Designing an antibody against a bacterial DUF4065 protein

The target is a bacterial protein containing a DUF4065 domain, and the binder is an antibody Fv, made of heavy and light variable domains.

Target sequence: MNEITIFSVAEWFLNKEPMTHKKLQKLCWYAYSWFIYIENDSPEDLTNKLFDCKFQAWVHGPVSTELYDIYKGSGMTLLETSKSPKFNAEVEKFLNDIFDNYGEFDGGELESITHQELPWKNARGDLKPYEASQNVISDKDIFKEYAER

Starting design: VH: DVQLQESGPSLVKPSQTLSLTCSVTGDSDTGDLLSWIRKFPGNRLEYMGYVEFGVFPYYNPSLKSRISITRDTSKNQYYLDLNSVTTEDTATYYCANLANDYWGQGTLVTVSA VL: DIVLTQSPATLSVTPGNSVSLSCRASQSVDDYLHWYQQKSHESPRLLIKAASTLESGIPSRFSGSGSGTDFTLSINSVETEDFGMYFCQQLSPDVHTFGGGTKLEIK

Predicted starting complex, target first:
């Protein structure tokens, strides 16, 4: 069984299909986000996480700079992997559910979805849509987004 | 203070790739939206594209198949490549940090046989 | 795609008079519109951001108004240094575009 990190989760998604760097960032974002809601009982105690990461509220949606360092320079090309990480059955079922719900969208469509959600919007605050930021997205806002649905 | 300076050829032949460099110096927020803009003869401005923190490019759809904007983080330089140029690509090219209203001086590129 | 139409294309004015420049968008851009000035042999300079916010260091004779599709840049008591090109730029949604420009010239 492989260690669960943003990198191994990213490789797991790339094993499902080739995709752009933007799409990969968004799938990893939704895996992180839904795990926070599903695996914790209260926004006041969010200790159960799929992996440790601070996503930033960029113009084009949530981004992990650590994941960027691996795939920088790819531009708009499709990323591929030769690695095949293995997780326990519960984690793999969870990631399959994420892919089933979000994997049909391209990176731009996923970006549009994130722009309508509380975590990205709150981290942006009073910034205009075109203004750059590296503001960190709140785990509490992630929990709140899905709790209010 | 931030300074931006464009460099590259002033003359390019049709069908070639136009390659320009934007060098960034001084105290700056490296997390901005470094953009390329061009001014045609006749004073029309065209927004060509940008890179968000040097990571994700955004391109004007009219240029999408021909344009590439990239960054070399070790040199704090940004690059514009425009493939398959024609005489219609003759313009003054600017790099800019539009968030802080910093512009390079511009460089005239002529596309001519 | 969003088209910005600036009018008039050329505006002749005697210094000391006031002028208004129009920018119209083909669809709503909310207040995500900037105004730039470009004098001969200079790079563009931001005047107004977000339709109506005067940029630091810009004289108070400049002002901007409007939202949605209709925007105006006003210059009270035009000075000789104000002659040049004026551009609007929209920043919503995915495409950032400039208007065709208005040339402000001495009458």
């Amino acid at each position: 069984m492989n260690e669960i990190t943003i990198f191994s989760v990213a490789e797991w998604f790339l094993n499902k299909e080739p995709m752009t760097h933007k799409k990969l960032q968004k799938l990893c974002w939704y895996a992180y986000s839904w795990f926070i809601y599903i695996e914790n009982d209260s926004p006041e105690d969010l200790t159960n996480k799929l992996f440790d990461c601070k996503f930033q509220a960029w113009v084009h949606g949530p981004v992990s700079t650590e994941l960027y360092d691996i795939y920088k320079g790819s531009g708009m090309t499709l990323l591929e992997t030769s690695k095949s990480p293995k997780f326990n059955a519960e984690v793999e079922k969870f990631l399959n559910d994420i892919f089933d719900n979000y994997g049909e969208f391209d990176g731009g469509e996923l970006e549009s979805i994130t722009h309508q959600e509380l975590p990205w919007k709150n981290a942006r605050g009073d910034l205009k849509p075109y203004e750059a930021s590296q503001n960190v997205i709140s785990d509490k806002d992630i929990f709140k987004e899905y709790a209010e649905r | 203070d931030v300074q931006l300076q464009e460099s590259g050829p002033s003359l390019v032949k049709p069908s070639q790739t136009l390659s320009l460099t934007c060098s960034v110096t001084g105290d700056s927020d490296t997390g901005d939206l470094l953009s390329w803009i061009r001014k045609f003869p006749g004073n029309r401005l065209e927004y060509m594209g940008y890179v968000e923190f040097g990571v994700f490019p955004y391109y004007n759809p009219s240029l999408k198949s021909r344009i590439s904007i990239t960054r070399d983080t070790s040199k704090n330089q940004y690059y514009l490549d425009l493939n398959s140029v024609t005489t219609e690509d003759t313009a003054t090219y600017y790099c800019a940090n539009l968030a802080n209203d910093y512009w390079g001086q511009g460089t005239l590129v002529t596309v001519s046989a | 795609d969003i088209v910005l139409t600036q009018s008039p294309a050329t505006l002749s004015v005697t210094p000391g008079n006031s002028v208004s420049l129009s920018c119209r968008a083909s669809q709503s851009v909310d207040d995500y519109l900037h105004w730039y000035q470009q004098k001969s042999h200079e790079s563009p300079r931001l005047l107004i951001k977000a339709a109506s916010t005067l940029e630091s260091g810009i004289p108070s004779r400049f002002s901007g108004s409007g939202s949605g599709t209709d925007f105006t840049l006003s210059i009270n008591s035009v000075e000789t240094e104000d002659f040049g090109m004026y551009f609007c730029q929209q920043l919503s949604p995915d495409v950032h575009t400039f208007g065709g420009g208005t040339k402000l010239e001495i009458k």

The site combines helices and loops, including a loop running through Trp58, Val59 and His60 and another through Lys128, Pro129 and Tyr130. Antibody residues carry H: or L: for the heavy or light chain, and target residues have no prefix. Numbering is sequential along each chain.

Every structure and binding outcome here is computed, not measured. Each candidate is built on the running best and compared with it.

1. Problem: H:Tyr58, in CDR-H2, only grazes His60. Is predicted binding preserved, improved or reduced following H:Tyr58Thr? Solution: Improved, and this becomes the running best. Threonine hydrogen-bonds to His60, H:Glu52 gains a hydrogen bond to the same residue, and H:Leu33 picks up Val59 and Glu131. The shorter side chain probably places its hydroxyl better for the histidine.

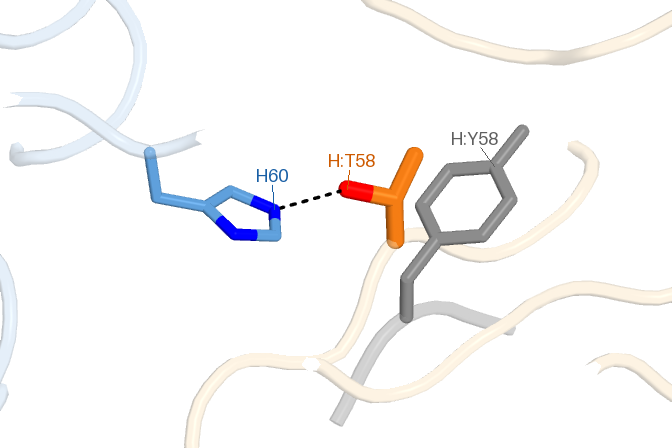
H:Tyr58Thr beside His60, with the old side chain gray, the new one orange and target residues blue. Throughout, dashed lines are the polar contacts of just the one model drawn; a bond that most other predictions lack is treated as absent in the text.

2. Problem: H:Phe53 in CDR-H2 rests against Trp58, Ala132 and Gln134, with a backbone hydrogen bond to Tyr68. L:Pro93 in CDR-L3 touches Pro129. What is the predicted binding consequence of H:Phe53Asn/L:Pro93Tyr? Solution: Improvement. Both mutations carry forward. Asparagine keeps Trp58 and the backbone bond, trading its other contacts for packing on Tyr68, while H:Tyr50 gains Val59. L:Tyr93 finds no steady partner in this model. A closer fit of CDR-H2 may explain the gain, but neither mutation is tested alone.

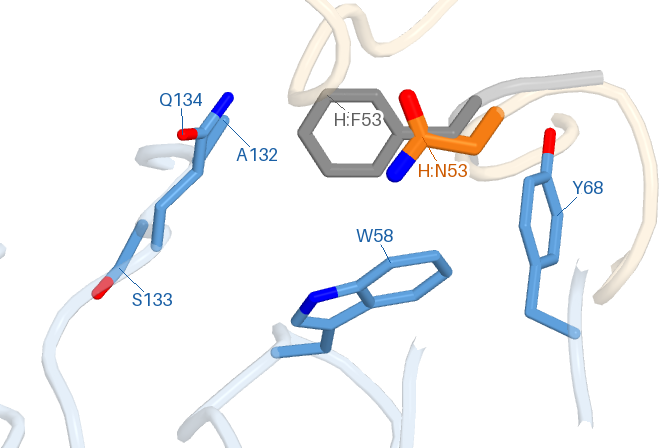
H:Phe53Asn with Trp58, Tyr68, Ala132, Ser133 and Gln134.

3. Problem: H:Val55 in CDR-H2 lies against Tyr68 and Lys72. Is H:Val55Lys predicted to improve on the running best? Solution: No, it is a large step backward. Lysine keeps Tyr68 and adds a backbone hydrogen bond there, but loses Lys72. H:Pro57 shifts from Met76 to Gly75, and H:Leu33 leaves Glu131. A long, positive side chain is probably a poor neighbor for Lys72, where compact valine fits.

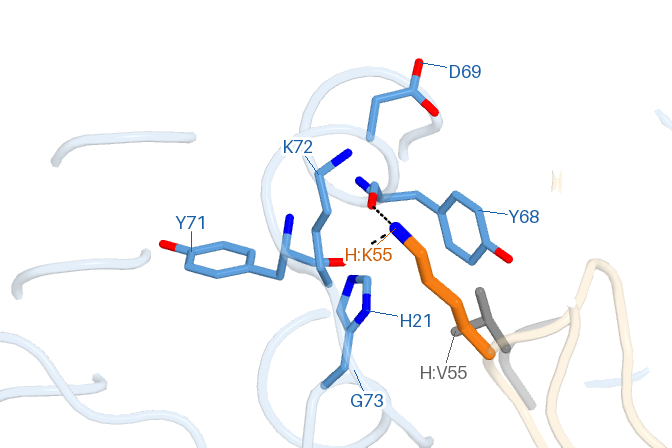
H:Val55Lys among target residues including His21, Tyr68 and Lys72.

4. Problem: H:Ser28 in CDR-H1, L:Glu55 in CDR-L2, and L:Ser92 and L:Val95 in CDR-L3 all lack steady target contacts. Does H:Ser28Pro/L:Glu55Gln/L:Ser92Asp/L:Val95Ser weaken or strengthen predicted binding? Solution: It strengthens it, and all four join the running best. Only L:Asp92 reaches the target, brushing Pro129. However, L:Tyr93 now packs against Val59 and His115, and L:Lys49 meets Tyr130 as L:Tyr32 leaves it. The benefit may be indirect, through repositioned light-chain loops, and no single mutation can take the credit.

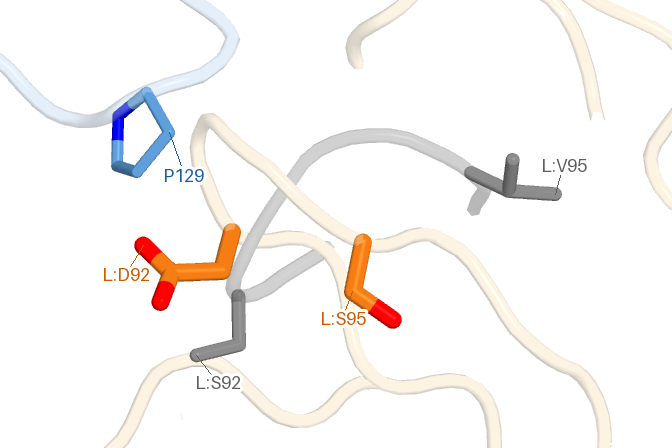
L:Ser92Asp and L:Val95Ser near Pro129.

5. Problem: H:Leu33 in CDR-H1 touches Val59, Tyr130, Glu131 and Ala132. L:Tyr93 sits against Val59, His115, Trp120 and Pro129 and hydrogen-bonds to Arg124. If H:Leu33Pro/L:Tyr93His is introduced, is binding predicted to drop? Solution: Yes, sharply. The complex has no reliable modelled arrangement, so new contacts cannot be read. Proline may distort the backbone, and histidine offers less nonpolar surface than tyrosine. Either could contribute.

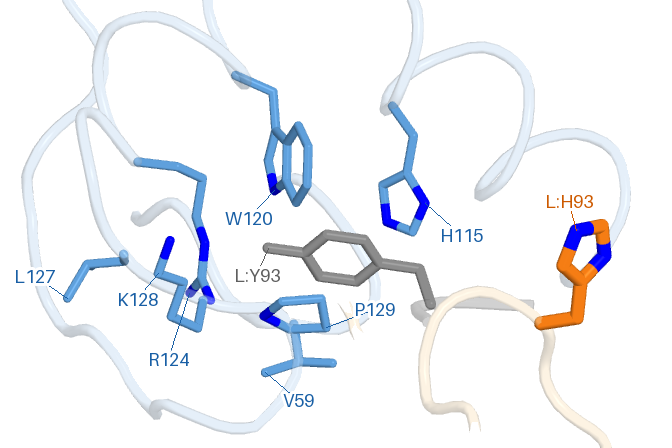
L:Tyr93His, laid onto the earlier design's pose, with target residues including Val59, His115, Trp120, Arg124 and Pro129.

6. Problem: Neither H:Asp29 in CDR-H1 nor H:Asn100 in CDR-H3 has a steady partner on the target. Does H:Asp29Ser/H:Asn100Gly help, hurt or leave predicted binding unchanged? Solution: It helps, and both mutations are kept. The new residues also stay clear of the target, so the contacts do not explain the gain.

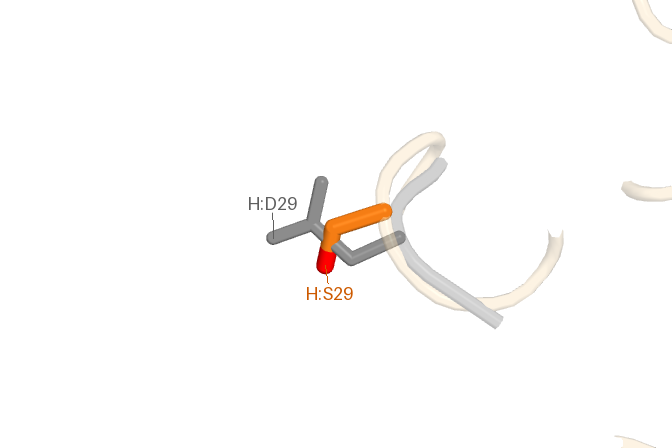
H:Asp29Ser, with no target residue close enough to be drawn.

7. Problem: In CDR-H2, H:Glu52 packs against Trp58 and Val59 and hydrogen-bonds to His60 and the backbone of Val59 and His60. H:Phe56 nestles among His21, Lys22, Trp58, His60 and Val63. Is predicted binding preserved, improved or reduced following H:Glu52Gln/H:Phe56Trp? Solution: Greatly reduced, with no trustworthy binding pose. Glutamine replaces a hydrogen-bond-accepting oxygen with a donor and removes the charge, while tryptophan may crowd the pocket. Their effects cannot be separated.

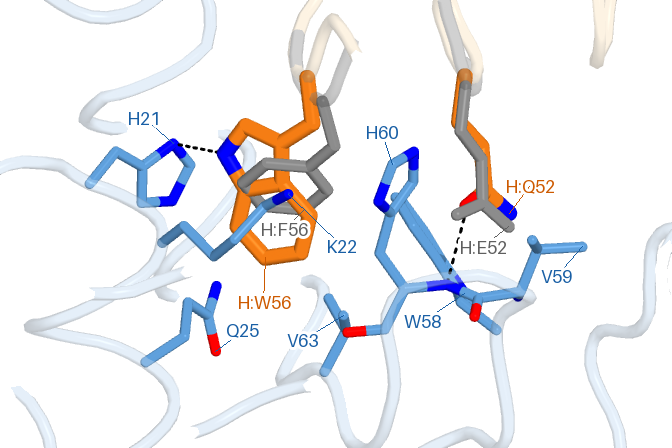
H:Phe56Trp and H:Glu52Gln with His21, Lys22, Gln25, Trp58, Val59, His60 and Val63.

8. Problem: H:Tyr50 in CDR-H2 covers Val59 and His60. H:Asn53 packs against Trp58 and Tyr68, with a backbone hydrogen bond to the latter. What does H:Tyr50Ile/H:Asn53Ser do to predicted binding? Solution: Decline, and a steep one. Serine preserves asparagine's contacts, but isoleucine loses Val59, and the framework residue H:Arg71 loses its hydrogen bond to Tyr68. The missing aromatic ring is a plausible cause, though serine may share responsibility.

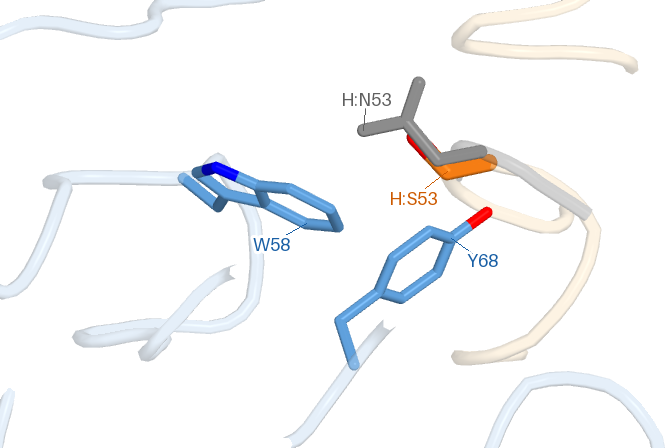
H:Asn53Ser beside Trp58 and Tyr68.

9. Problem: In the running best, H:Leu33 touches Val59, Glu131 and Ala132, and L:Tyr93 touches Val59, His115, Trp120 and Pro129. Is H:Leu33Ile/L:Tyr93Lys a predicted improvement? Solution: No, it is a long way behind. Isoleucine loses Glu131, and lysine makes no lasting contact. The H:Arg71 bond to Tyr68 also goes, and L:Tyr32 replaces L:Lys49 against Tyr130. A flexible, charged chain probably cannot stand in for a ring on this largely nonpolar patch.

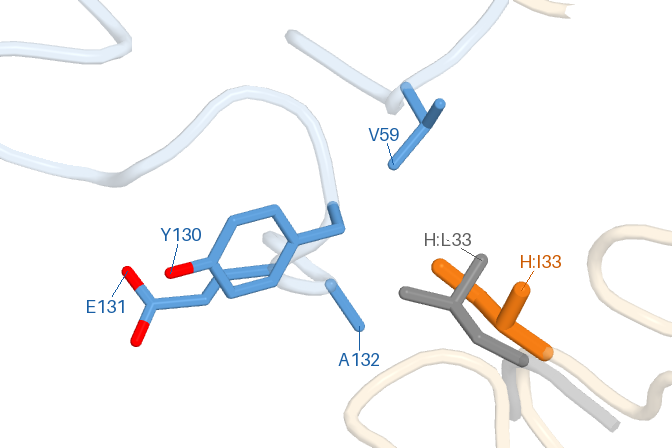
H:Leu33Ile with Val59, Tyr130, Glu131 and Ala132.

10. Problem: H:Asp32 in CDR-H1 skims Ala132, H:Leu98 in CDR-H3 meets Tyr130, and L:Tyr32 in CDR-L1 lies along Lys128 and Pro129. L:Tyr93 occupies its patch by His115 and Trp120. Does H:Asp32Gly/H:Leu98Phe/L:Tyr32Arg/L:Tyr93Lys weaken or strengthen predicted binding? Solution: It weakens it considerably. Phenylalanine keeps Tyr130 and arginine touches Pro129 and Tyr130, but glycine and lysine have no steady partners. H:Leu33 loses Glu131, and H:Arg71 loses Tyr68. The vacated L:Tyr93 patch is again a suspect, although no mutation is isolated.

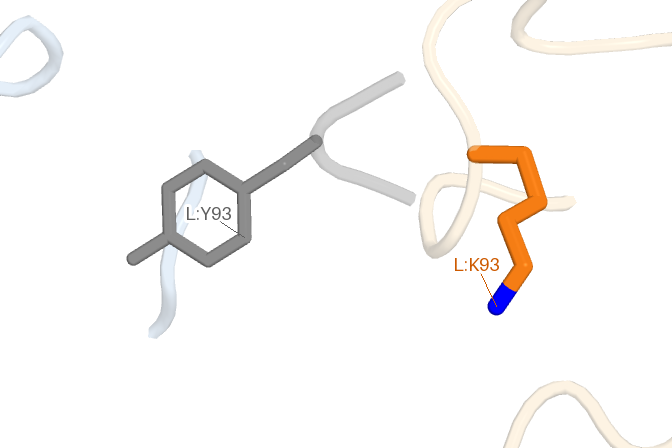
L:Tyr93Lys, with the old binder laid onto the new pose and no target residue near enough to be drawn.

11. Problem: H:Tyr50 covers Val59 and His60, and H:Phe56 fills the pocket by His21 and Trp58. L:Asp31 in CDR-L1 forms a salt bridge with Lys128, and L:Leu91 in CDR-L3 touches Tyr130. With H:Tyr50Phe/H:Phe56Met/L:Asp31Gln/L:Leu91Phe, is binding predicted to drop? Solution: Yes, by a wide margin. The new phenylalanines keep their predecessors' contacts, and methionine swaps His21 for Gln25, but glutamine loses Lys128. The broken salt bridge and the loss of a rigid ring at H:56 are reasonable, unproven explanations.

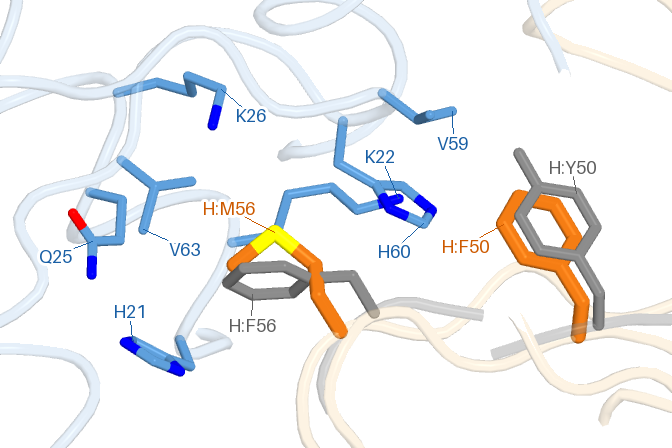
H:Phe56Met and H:Tyr50Phe among target residues including His21, Lys22, Gln25, Val59, His60 and Val63.

12. Problem: H:Leu33 spans Val59, Glu131 and Ala132, while L:Leu91 rests on Tyr130. Is the predicted effect of H:Leu33Ala/L:Leu91Ile helpful, harmful or neutral? Solution: Very harmful. Isoleucine retains Tyr130, but alanine makes no steady contact, and the H:Arg71 bond to Tyr68 disappears. A methyl group seems too short to bridge the target's loops, though the light-chain mutation may also matter.

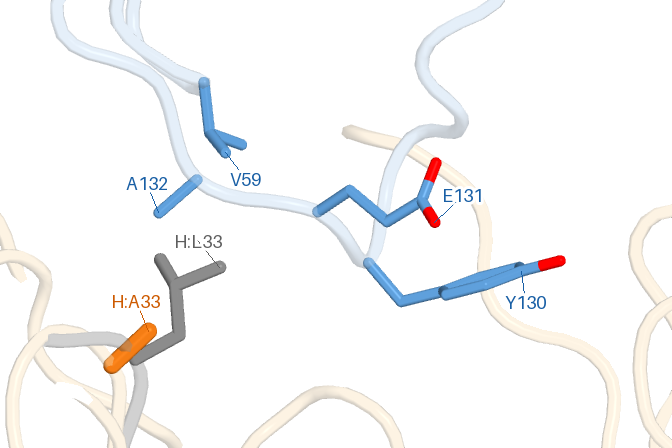
H:Leu33Ala with Val59, Tyr130, Glu131 and Ala132.

13. Problem: H:Val55 touches Tyr68 and Lys72, and H:Phe56 touches His21, Lys22, Trp58, His60 and Val63. Is predicted binding preserved, improved or reduced following H:Val55Ser/H:Phe56Gly? Solution: Much reduced. Serine keeps Tyr68 and hydrogen-bonds to His21, and glycine makes backbone hydrogen bonds with Lys22 and His60. Yet the ring's packing is gone, H:Glu52 loses a bond to His60, H:Arg71 loses Tyr68, and L:Tyr93 leaves Val59. The new polar contacts apparently cannot make up for these losses.

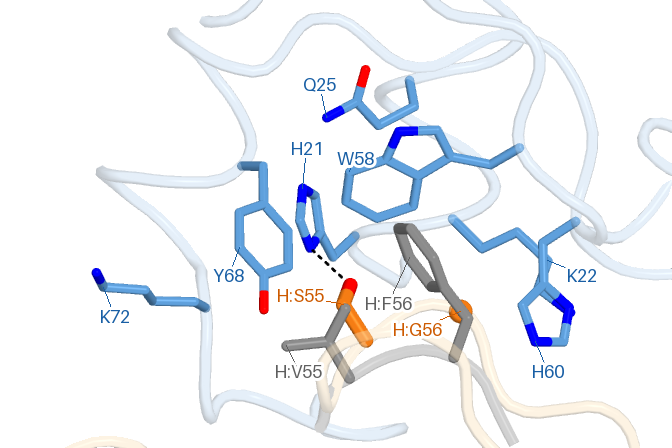
H:Phe56Gly and H:Val55Ser with His21, Lys22, Gln25, Trp58, His60, Tyr68 and Lys72.

14. Problem: In CDR-L1, L:Tyr32 lies along Lys128 and Pro129, and L:His34 meets Tyr130. What is the predicted binding consequence of L:Tyr32Ser/L:His34Leu? Solution: None. The two designs are about level, and the running best stays. Serine only brushes Pro129, leucine keeps Tyr130, and H:Ala99 gains a contact with Tyr130. This edge may be tolerant, or gains may offset losses.

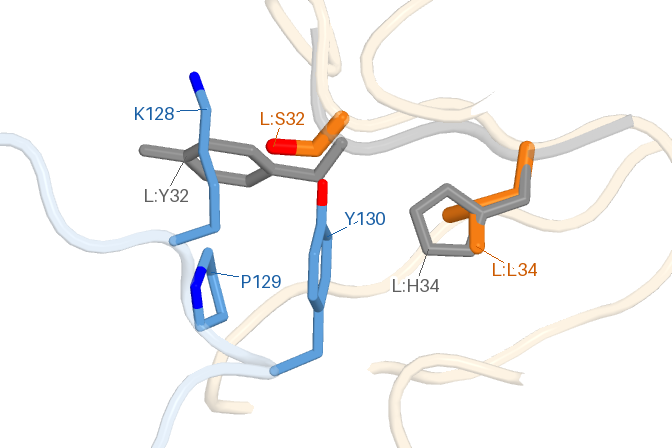
L:Tyr32Ser and L:His34Leu beside Lys128, Pro129 and Tyr130.

15. Problem: H:Leu33 contacts Val59, Glu131 and Ala132, and L:Leu91 contacts Tyr130. Is H:Leu33Trp/L:Leu91Arg predicted to improve on the running best? Solution: No, it falls far short. Tryptophan loses Glu131, and arginine only skims Pro129 and Tyr130. H:Lys64 gains a salt bridge with Asp106, but H:Arg71 loses Tyr68 and L:Tyr93 loses Val59. Added bulk and charge probably disturb the fit that the leucines provide.

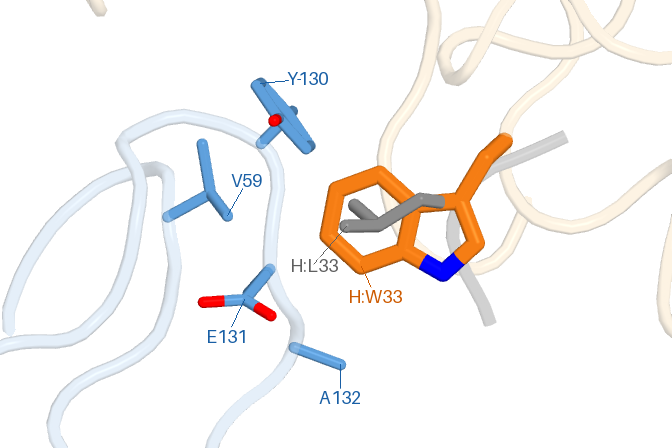
H:Leu33Trp with Val59, Tyr130, Glu131 and Ala132.

16. Problem: H:Tyr50 lies against Val59 and His60. Does H:Tyr50Arg weaken or strengthen predicted binding? Solution: It weakens it greatly. Arginine keeps His60 but, like isoleucine earlier, loses Val59, and the H:Arg71 bond to Tyr68 goes too. This lone mutation shows that the position matters in the model, probably because a flat, uncharged ring suits the nonpolar valine better.

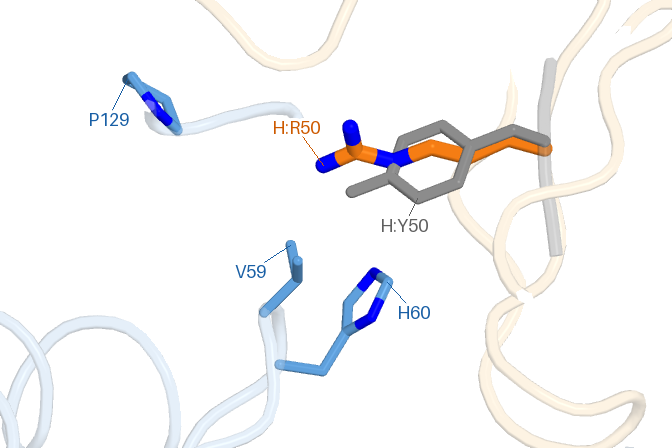
H:Tyr50Arg with Val59, His60 and Pro129.

The overall best is candidate 6, which has a confidently modelled interface and is predicted to bind far better than the start. It carries H:Ser28Pro/H:Asp29Ser/H:Phe53Asn/H:Tyr58Thr/H:Asn100Gly and L:Glu55Gln/L:Ser92Asp/L:Pro93Tyr/L:Val95Ser.

Final design: VH: DVQLQESGPSLVKPSQTLSLTCSVTGDPSTGDLLSWIRKFPGNRLEYMGYVENGVFPTYNPSLKSRISITRDTSKNQYYLDLNSVTTEDTATYYCANLAGDYWGQGTLVTVSA VL: DIVLTQSPATLSVTPGNSVSLSCRASQSVDDYLHWYQQKSHESPRLLIKAASTLQSGIPSRFSGSGSGTDFTLSINSVETEDFGMYFCQQLDYDSHTFGGGTKLEIK

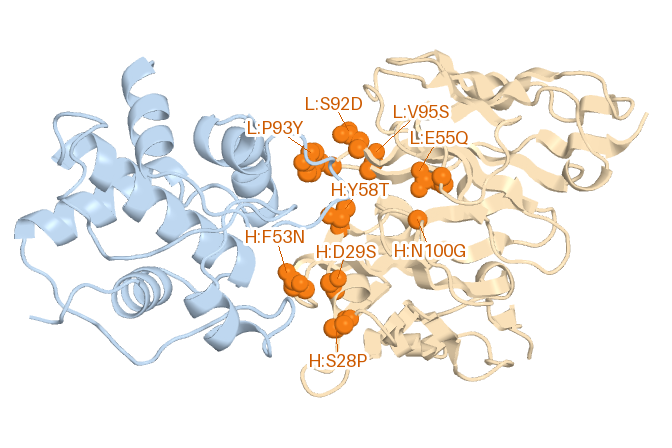
The whole final complex, with the target pale blue, the binder pale orange and side chains that differ from the start shown as orange spheres.

So what does this target want? The predictions favor a close-fitting CDR-H2 around Trp58, Val59 and His60: tyrosine at H:50, glutamate at H:52 and threonine at H:58 for hydrogen bonds, and phenylalanine in the pocket at H:56. Beside Tyr68, they favor asparagine at H:53 and compact valine at H:55, with H:Arg71 supplying a hydrogen bond that many of the poorer candidates lose.

Across the rest of the site, they favor leucine at H:33 bridging the target's loops, tyrosine at L:93 against His115 and Trp120, aspartate at L:31 opposite Lys128, and leucines at L:91 and H:98 against Tyr130. L:32 and L:34 appear more forgiving, at least when changed together.

The clearest things to avoid are arginine at H:50 and lysine at H:55, each of which sharply lowers predicted binding on its own. Candidates that replace H:Leu33, H:Phe56, L:Leu91 or L:Tyr93 also fare poorly, but these changes always come with others, so the evidence for each position is less direct.